The target was an isochorismatase from Gammaproteobacteria.

Target sequence: MNKALIAIDFINDIVDAKGKIPSCAEQVKTHRVIDKANLAISWARNQHIPVIFVKVGFQDNYFAQPKHSPIFGKADQFGALNLSGWGTEFHCDLDVQPHDSVVIKPRVNPFYNTSLDAMLRANKIEQLYFCGVSTSWAIQSAVRDAHDRDYQVHLITDACASHSYEDHQASLAMLERLVTPHLAEEL

Starting minibinder sequence: MNPLEEIIALLEELLERVEDPADREAIRALIERLRENARENSGGSGTRVDPDVLAQVYWNFTFRFIGSPTQRKNRPITDAFLEKIVDMVKQ

Modelled complex:
Amino acid sequence: MNKALIAIDFINDIVDAKGKIPSCAEQVKTHRVIDKANLAISWARNQHIPVIFVKVGFQDNYFAQPKHSPIFGKADQFGALNLSGWGTEFHCDLDVQPHDSVVIKPRVNPFYNTSLDAMLRANKIEQLYFCGVSTSWAIQSAVRDAHDRDYQVHLITDACASHSYEDHQASLAMLERLVTPHLAEEL
Amino acid sequence: MNPLEEIIALLEELLERVEDPADREAIRALIERLRENARENSGGSGTRVDPDVLAQVYWNFTFRFIGSPTQRKNRPITDAFLEKIVDMVKQ
């Protein structure tokens, strides 16, 4: 069965200490989550598994921003998640290659109003390997949505992080019946 | 009272009402982040915080507390705090 590795929201605003929404930066650093993601990426490249990077962001005019969202509603006032800025660039240590596919999502869920599902079906992908941030939000939504689309879902648990380790563990516990769990070094 | 002192006072009032040790530590960390940056950023006045640090404090607070029992029990304080931070960024 064809596989894809999907790395979600390893962007500076979220995972760098100098980002504007650095909710996962401390956990990503403490647990070396980007190093673990890079191990998974290396595994995928060696197996000729496509690697898809996902980022969330808005254009300069923020027209797609949901104004009443507790997550996104003040992004324009802080200049956060601006697709023209450093905040939506991938973290500098992440192994992104020039020809890797990039998906830009307007919300938490990487399938919502994106070409992700179309890309996956065009390549007859049936097994998804997720890593990224946050475990409690984008990963939670991605896994549940992927399951409802009939994908076989794998989760690289040490290549994910939330704003706290407790929330990360709680999210994994909620998802454990839907995923095959992996550690990056054991792929 | 200046805007920085106002948001710190709101966080200190919240800290007095919160019993959960992890929540208390999170609030203390936000206060320390604000105070440290004010000392470093302002060229000696100690009254201005980097807008990027204000954004970090706003979002760290939001992800931890919005929708939580802590927010529901302390709505006037948490609303005032978030509104003050947004006002400070606009200035």

All structures and effects on binding described here come from computation, not from experiment.

## Mutant 1: Trp59 to Tyr

Changing Trp59 to Tyr, in the binder's third helix, was predicted to strengthen binding. Tryptophan had rested against the target's Ile21, Ile71, Lys74 and Phe78. Tyrosine kept Ile21 and Phe78 and added a hydrogen bond to the backbone of target Ala75, suggesting that a smaller ring with a polar tip suited this site. This mutant became the parent.

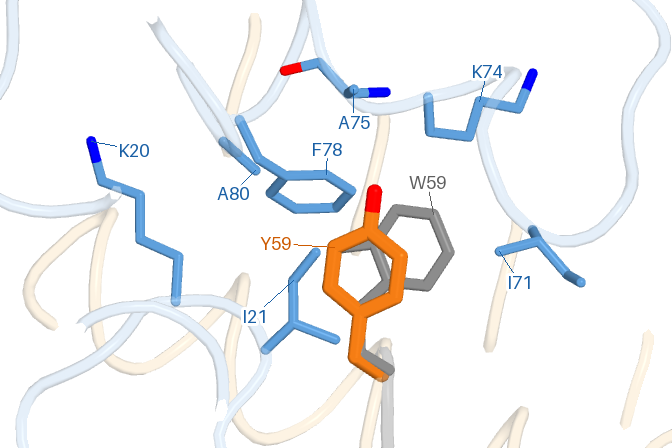
Trp59 to Tyr, with the old side chain in gray, the new one in orange, and target residues including Ile21, Ala75 and Phe78 in blue. Dashes in these pictures mark polar contacts in a single prediction; a bond that most other predictions lack is treated as absent in the text.

## Mutant 2: Ile85 to Val

Ile85 to Val, in the binder's fourth helix, left predicted binding about the same. Isoleucine had leaned on target Phe78, which the shorter valine only grazed, so close contact here seemed dispensable. The parent kept Ile85.

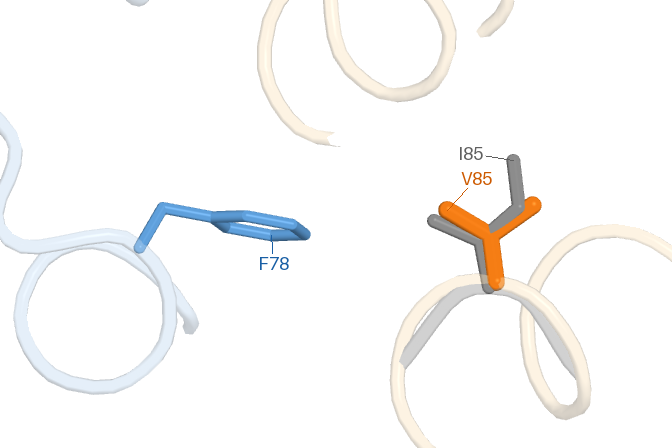
Ile85 to Val beside target Phe78.

## Mutant 3: Ala55 to Asp and Arg64 to Glu

With Ala55 to Asp and Arg64 to Glu, both in the third helix, the binder was far less likely to bind, by the model. Ala55 had nestled against target Lys20 and Phe78, while Arg64 had only brushed target His163. The mutant could not be placed reliably and was dropped. A carboxylate crowded against the Phe78 ring may have been costly, but either mutation could have been responsible.

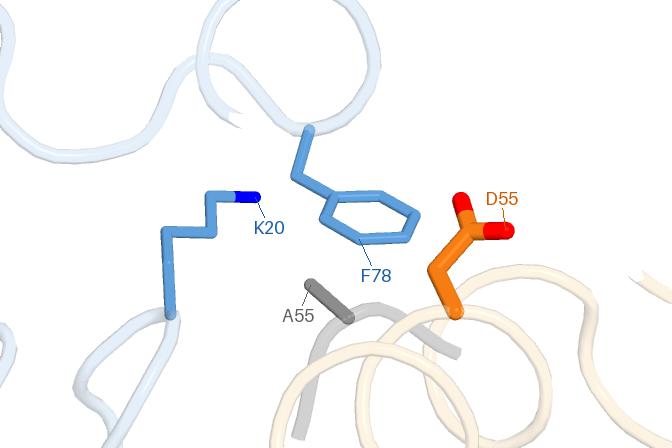
Ala55 to Asp with target Lys20 and Phe78.

## Mutant 4: Val86 to Ile

Val86 to Ile, in the fourth helix, came out level with the parent in the prediction. Valine had touched target Lys74, and the longer isoleucine also reached Gln77 and Phe78. The added contact brought no evident benefit, and Val86 stayed.

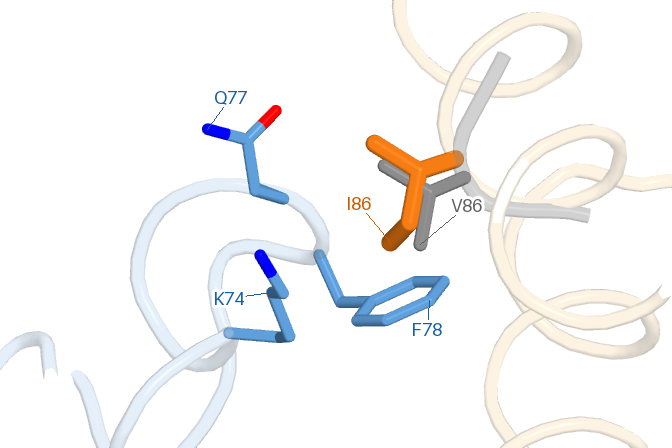
Val86 to Ile near target Lys74, Gln77 and Phe78.

## Mutant 5: Tyr59 to Ile

A large predicted loss followed from Tyr59 to Ile in the third helix. Tyrosine had joined the target's Ile21, Phe78 and Ala75 backbone, whereas the mutant had no dependable binding position. Isoleucine is shorter and lacks both ring and hydroxyl, so hydrophobicity alone was apparently insufficient. Tyr59 was retained.

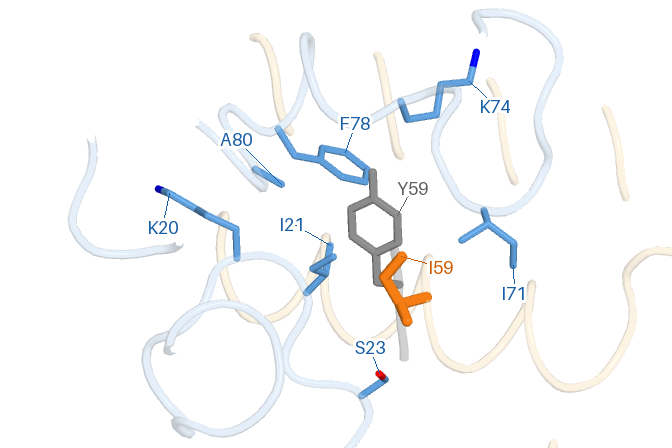
Tyr59 to Ile among target residues including Ile21, Ile71 and Phe78.

## Mutant 6: Ala55 to Ser and Lys90 to Asn

Ala55 to Ser in the third helix, paired with Lys90 to Asn in the binder's tail, came out far ahead in the prediction. Serine preserved alanine's contacts with target Lys20 and Phe78 and added a hydrogen bond to the Lys20 backbone. Asn90 formed a hydrogen bond with target Gln77, which lysine had scarcely met. Both compact polar side chains plausibly helped, though their shares could not be separated. The double mutant became the parent.

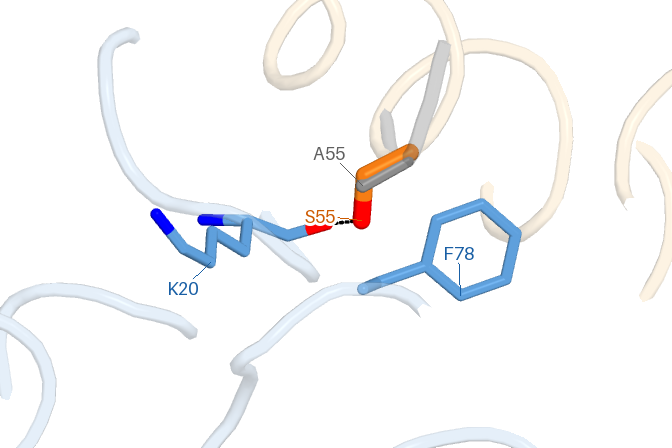
Ala55 to Ser beside target Lys20 and Phe78.

## Mutant 7: Val89 to Ala

Trimming Val89 to Ala in the fourth helix made little difference to predicted binding. Alanine still met target Phe78, and the binder's Val86 picked up a contact with target Gln77. A methyl group seemed to be enough here, but the parent remained unchanged.

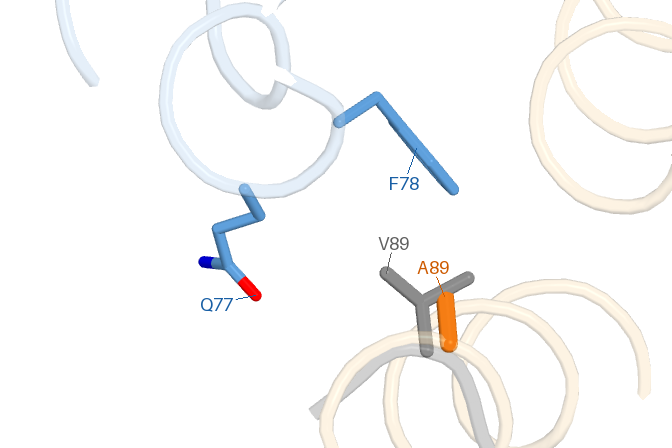
Val89 to Ala with target Gln77 and Phe78.

## Mutant 8: Val89 to Pro

Val89 to Pro was predicted to weaken binding. Proline touched target Phe78 as valine had, but the binder's Ile85 lost its contact with that ring, and Asn90 lost its hydrogen bond to target Gln77. Lacking a backbone NH, proline probably distorted the end of the helix and shifted its neighbors. It was not kept.

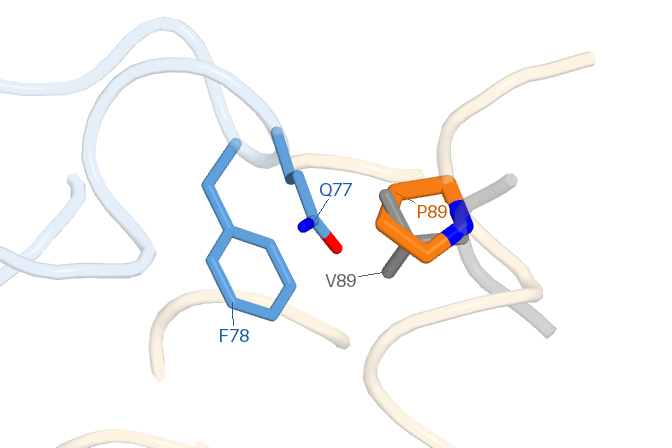
Val89 to Pro near target Gln77 and Phe78.

## Mutant 9: Gln56 to Met

The mutant with Gln56 to Met, in the third helix, came out behind in the prediction. Glutamine had hydrogen-bonded to the backbone of target Ala17 and Gly19 while lying against Pro22. Methionine held only the Pro22 contact. A nonpolar side chain may have been a poor match for the polar backbone of this target loop, and Gln56 stayed.

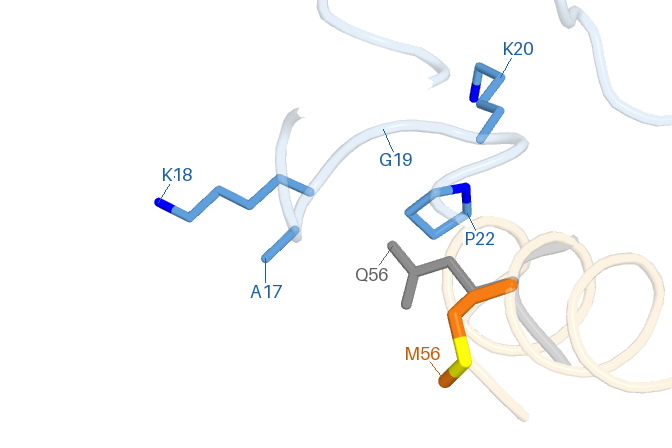
Gln56 to Met with target residues including Ala17, Gly19 and Pro22.

## Mutant 10: Tyr59 to Trp

Reverting Tyr59 to Trp produced a large predicted loss. In this parent, tyrosine contacted target Ile21 and Phe78, and tryptophan added Ile71 and Lys74. The hydrogen bond to target Ala75 was not seen in the parent this time, so the contacts did not explain the preference. The result nevertheless agreed with the first mutant, and tyrosine remained.

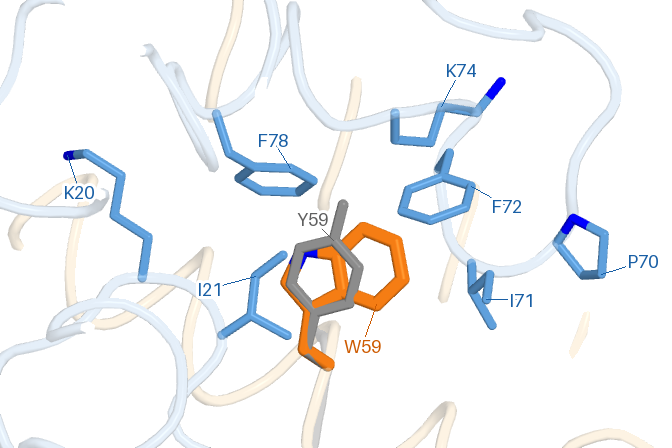
Tyr59 to Trp among target residues including Ile21, Ile71, Lys74 and Phe78.

## Mutant 11: Tyr59 to Trp and Asn60 to Asp

Combining Tyr59 to Trp with the adjacent Asn60 to Asp made binding much less likely, by the model. Trp59 touched target Ile71 as well as Ile21 and Phe78. Asn60 had skimmed target Pro22 and Ser23, whereas aspartate made no lasting contact.

Elsewhere, the binder's Ile66 reached target Pro70, but Ser55 no longer rested on target Lys20, Gln56 lost its hydrogen bond to target Gly19, and Phe63 left target Ile21. Tryptophan alone had already caused a large predicted loss, so the role of aspartate was unclear. Neither mutation was kept.

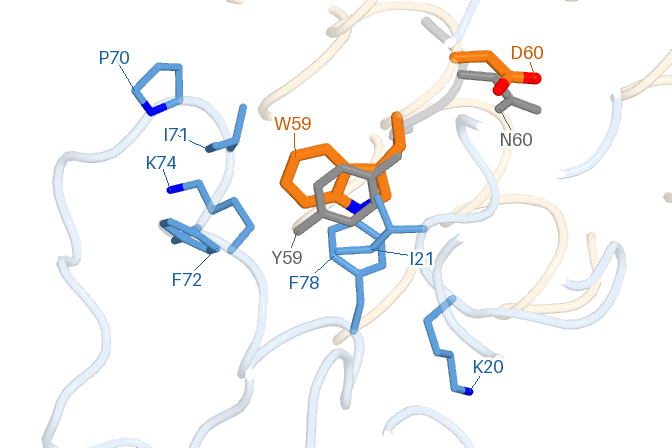
Tyr59 to Trp and Asn60 to Asp, with target residues including Ile21, Pro70, Ile71 and Phe78.

## Mutant 12: Tyr59 to Met and Phe63 to Tyr

Tyr59 to Met and Phe63 to Tyr, a turn apart on the third helix, were together predicted to weaken binding sharply. Tyr59 had lain against target Ile21 and Phe78, and Phe63 against target Ile21 and Ser23. No trustworthy arrangement emerged for the mutant. Altering both rings around Ile21 may have undone the fit, although this pair could not show which mattered more. The parent stood.

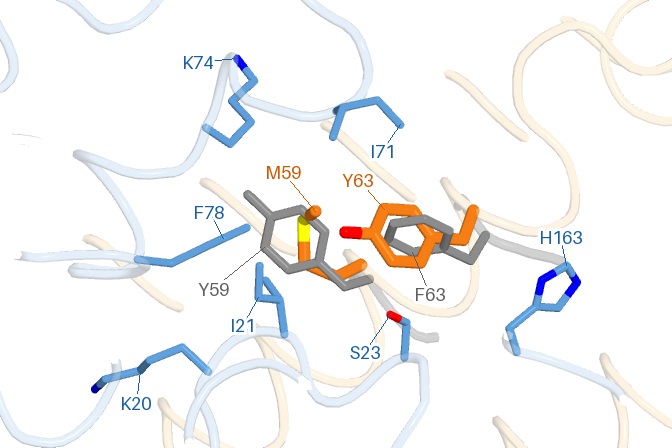
Tyr59 to Met and Phe63 to Tyr, with target residues including Ile21, Ser23, Phe78 and His163.

## Mutant 13: Leu54 to Met and Gln56 to Glu

The prediction was essentially unchanged by Leu54 to Met with Gln56 to Glu, both in the third helix. Leucine and methionine alike made only glancing contact with target Phe78. Glutamate stayed against target Pro22 but lost glutamine's hydrogen bonds to Ala17 and Gly19.

Those bonds had also vanished with Met56, so their loss alone seemed unlikely to explain that earlier result. Polarity at position 56 may have mattered more, unless Met54 compensated. Neither mutation was carried forward.

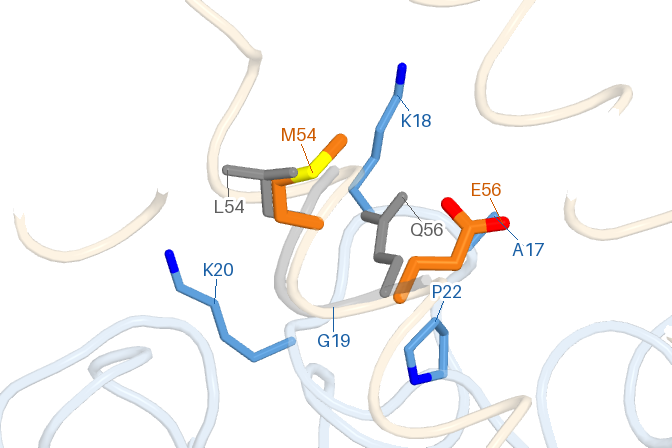
Leu54 to Met and Gln56 to Glu, with target residues including Ala17, Gly19 and Pro22.

## Mutant 14: Asn60 to Phe

Asn60 to Phe, in the third helix, gave neither a predicted gain nor a loss. The ring settled against target Pro22, whereas asparagine had hardly reached Pro22 or Ser23. There appeared to be room for bulk here but little reward for it, and Asn60 stayed.

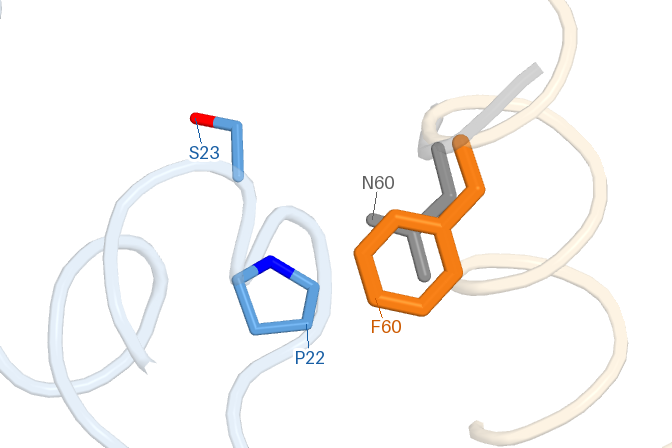
Asn60 to Phe beside target Pro22 and Ser23.

## Mutant 15: Val89 to Arg

By the model, Val89 to Arg in the fourth helix made the binder less likely to bind. Both side chains contacted target Phe78, so the contacts offered no clear explanation. Since alanine had been tolerated, arginine's length or charge may have been unwelcome beside the ring. Valine was retained.

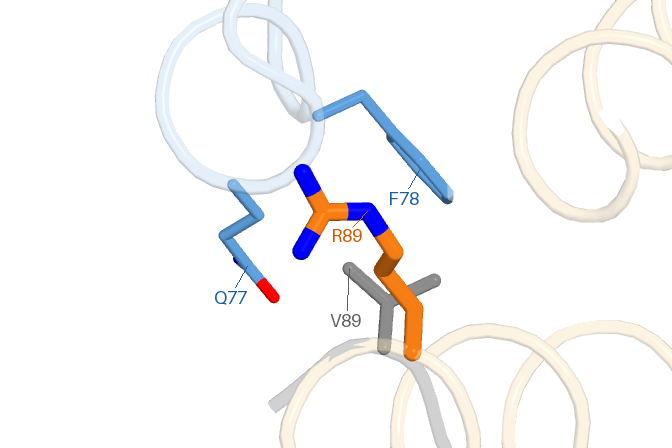
Val89 to Arg with target Gln77 and Phe78.

## Mutant 16: Ile66 to Leu

Ile66 to Leu, in the loop after the binder's third helix, brought a predicted gain. Isoleucine had made no consistent contact with the target, but leucine lay against its Pro70. Moving the branch point farther from the backbone probably let the same nonpolar bulk meet the proline ring. This mutant became the parent.

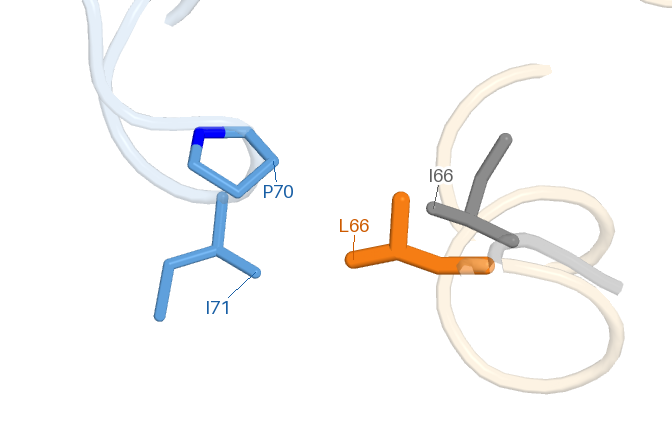
Ile66 to Leu near target Pro70 and Ile71.

## Mutant 17: Tyr58 to Val

Changing Tyr58 to Val in the third helix put the mutant far behind in the prediction. Tyrosine had spanned target Lys74 and Phe78, while valine reached only Phe78. The binder's Tyr59 also lost contact with Phe78, and Asn90 lost its hydrogen bond to target Gln77. The large ring seemed to help seat the binder against this target helix, and it was kept.

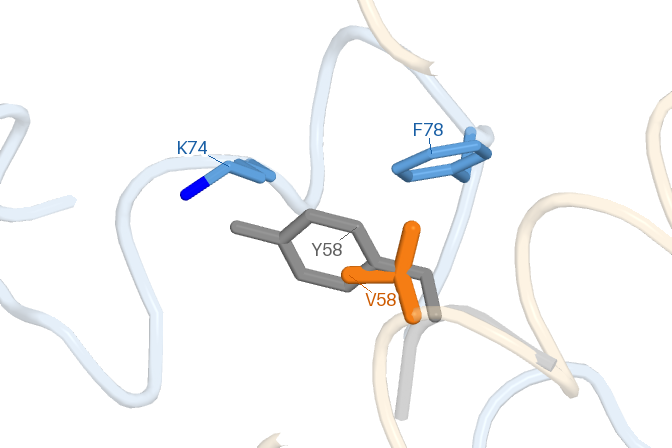
Tyr58 to Val beside target Lys74 and Phe78.

## Mutant 18: Phe63 to Tyr

On its own, Phe63 to Tyr was predicted to weaken binding greatly. In this parent, phenylalanine sat among target Ile21, Ser23, Ile71, Trp137 and His163, with its backbone hydrogen-bonded to His163. Tyrosine retained only Ile21 and Ser23, suggesting that the pocket could not accommodate an added hydroxyl. The same mutation may have contributed to the predicted loss in mutant 12. Phe63 stayed.

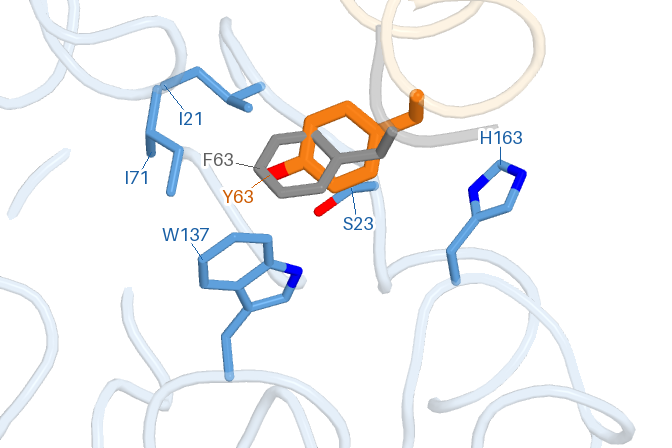
Phe63 to Tyr among target Ile21, Ser23, Ile71, Trp137 and His163.

## The final design

The best design overall was mutant 16, carrying Ala55 to Ser, Trp59 to Tyr, Ile66 to Leu and Lys90 to Asn. It came out far ahead of the starting binder in the prediction, with a confidently modelled interface.

Final sequence: MNPLEEIIALLEELLERVEDPADREAIRALIERLRENARENSGGSGTRVDPDVLSQVYYNFTFRFLGSPTQRKNRPITDAFLEKIVDMVNQ

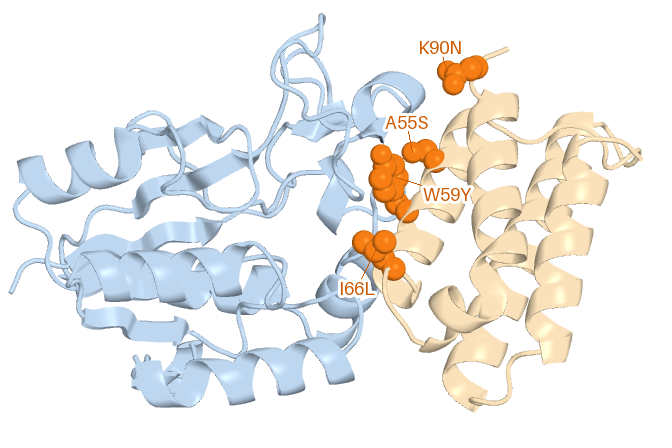
The whole final complex, with the target in pale blue, the binder in pale orange and the side chains that differ from the start as orange spheres.

## What the predictions favored

The predictions favored an aromatic core on the binder's third helix: Tyr58 across target Lys74 and Phe78, Tyr59 against target Ile21 and Phe78 within reach of the Ala75 backbone, and Phe63 in the pocket bounded by target Ile71, Trp137 and His163. Ring identity mattered, since even tryptophan at 59 or tyrosine at 63 brought large predicted losses.

Around that core, they favored leucine at binder position 66 against target Pro70 and, as a pair, Ser55 and Asn90 hydrogen-bonding to the target's Lys20 backbone and Gln77. Position 56 appeared to prefer a polar side chain. The binder's Asp52 formed a salt bridge with target Lys20 but was never varied. On the fourth helix, modest nonpolar residues at 85, 86 and 89 flanked target Phe78 and tolerated small changes in size.

The changes to avoid, by the model, were replacing the core rings, placing methionine at 56, putting proline or arginine at 89, and introducing acidic residues at 55 and 64 together. Extra contact alone, as with Ile86 or Phe60, did not ensure a predicted gain.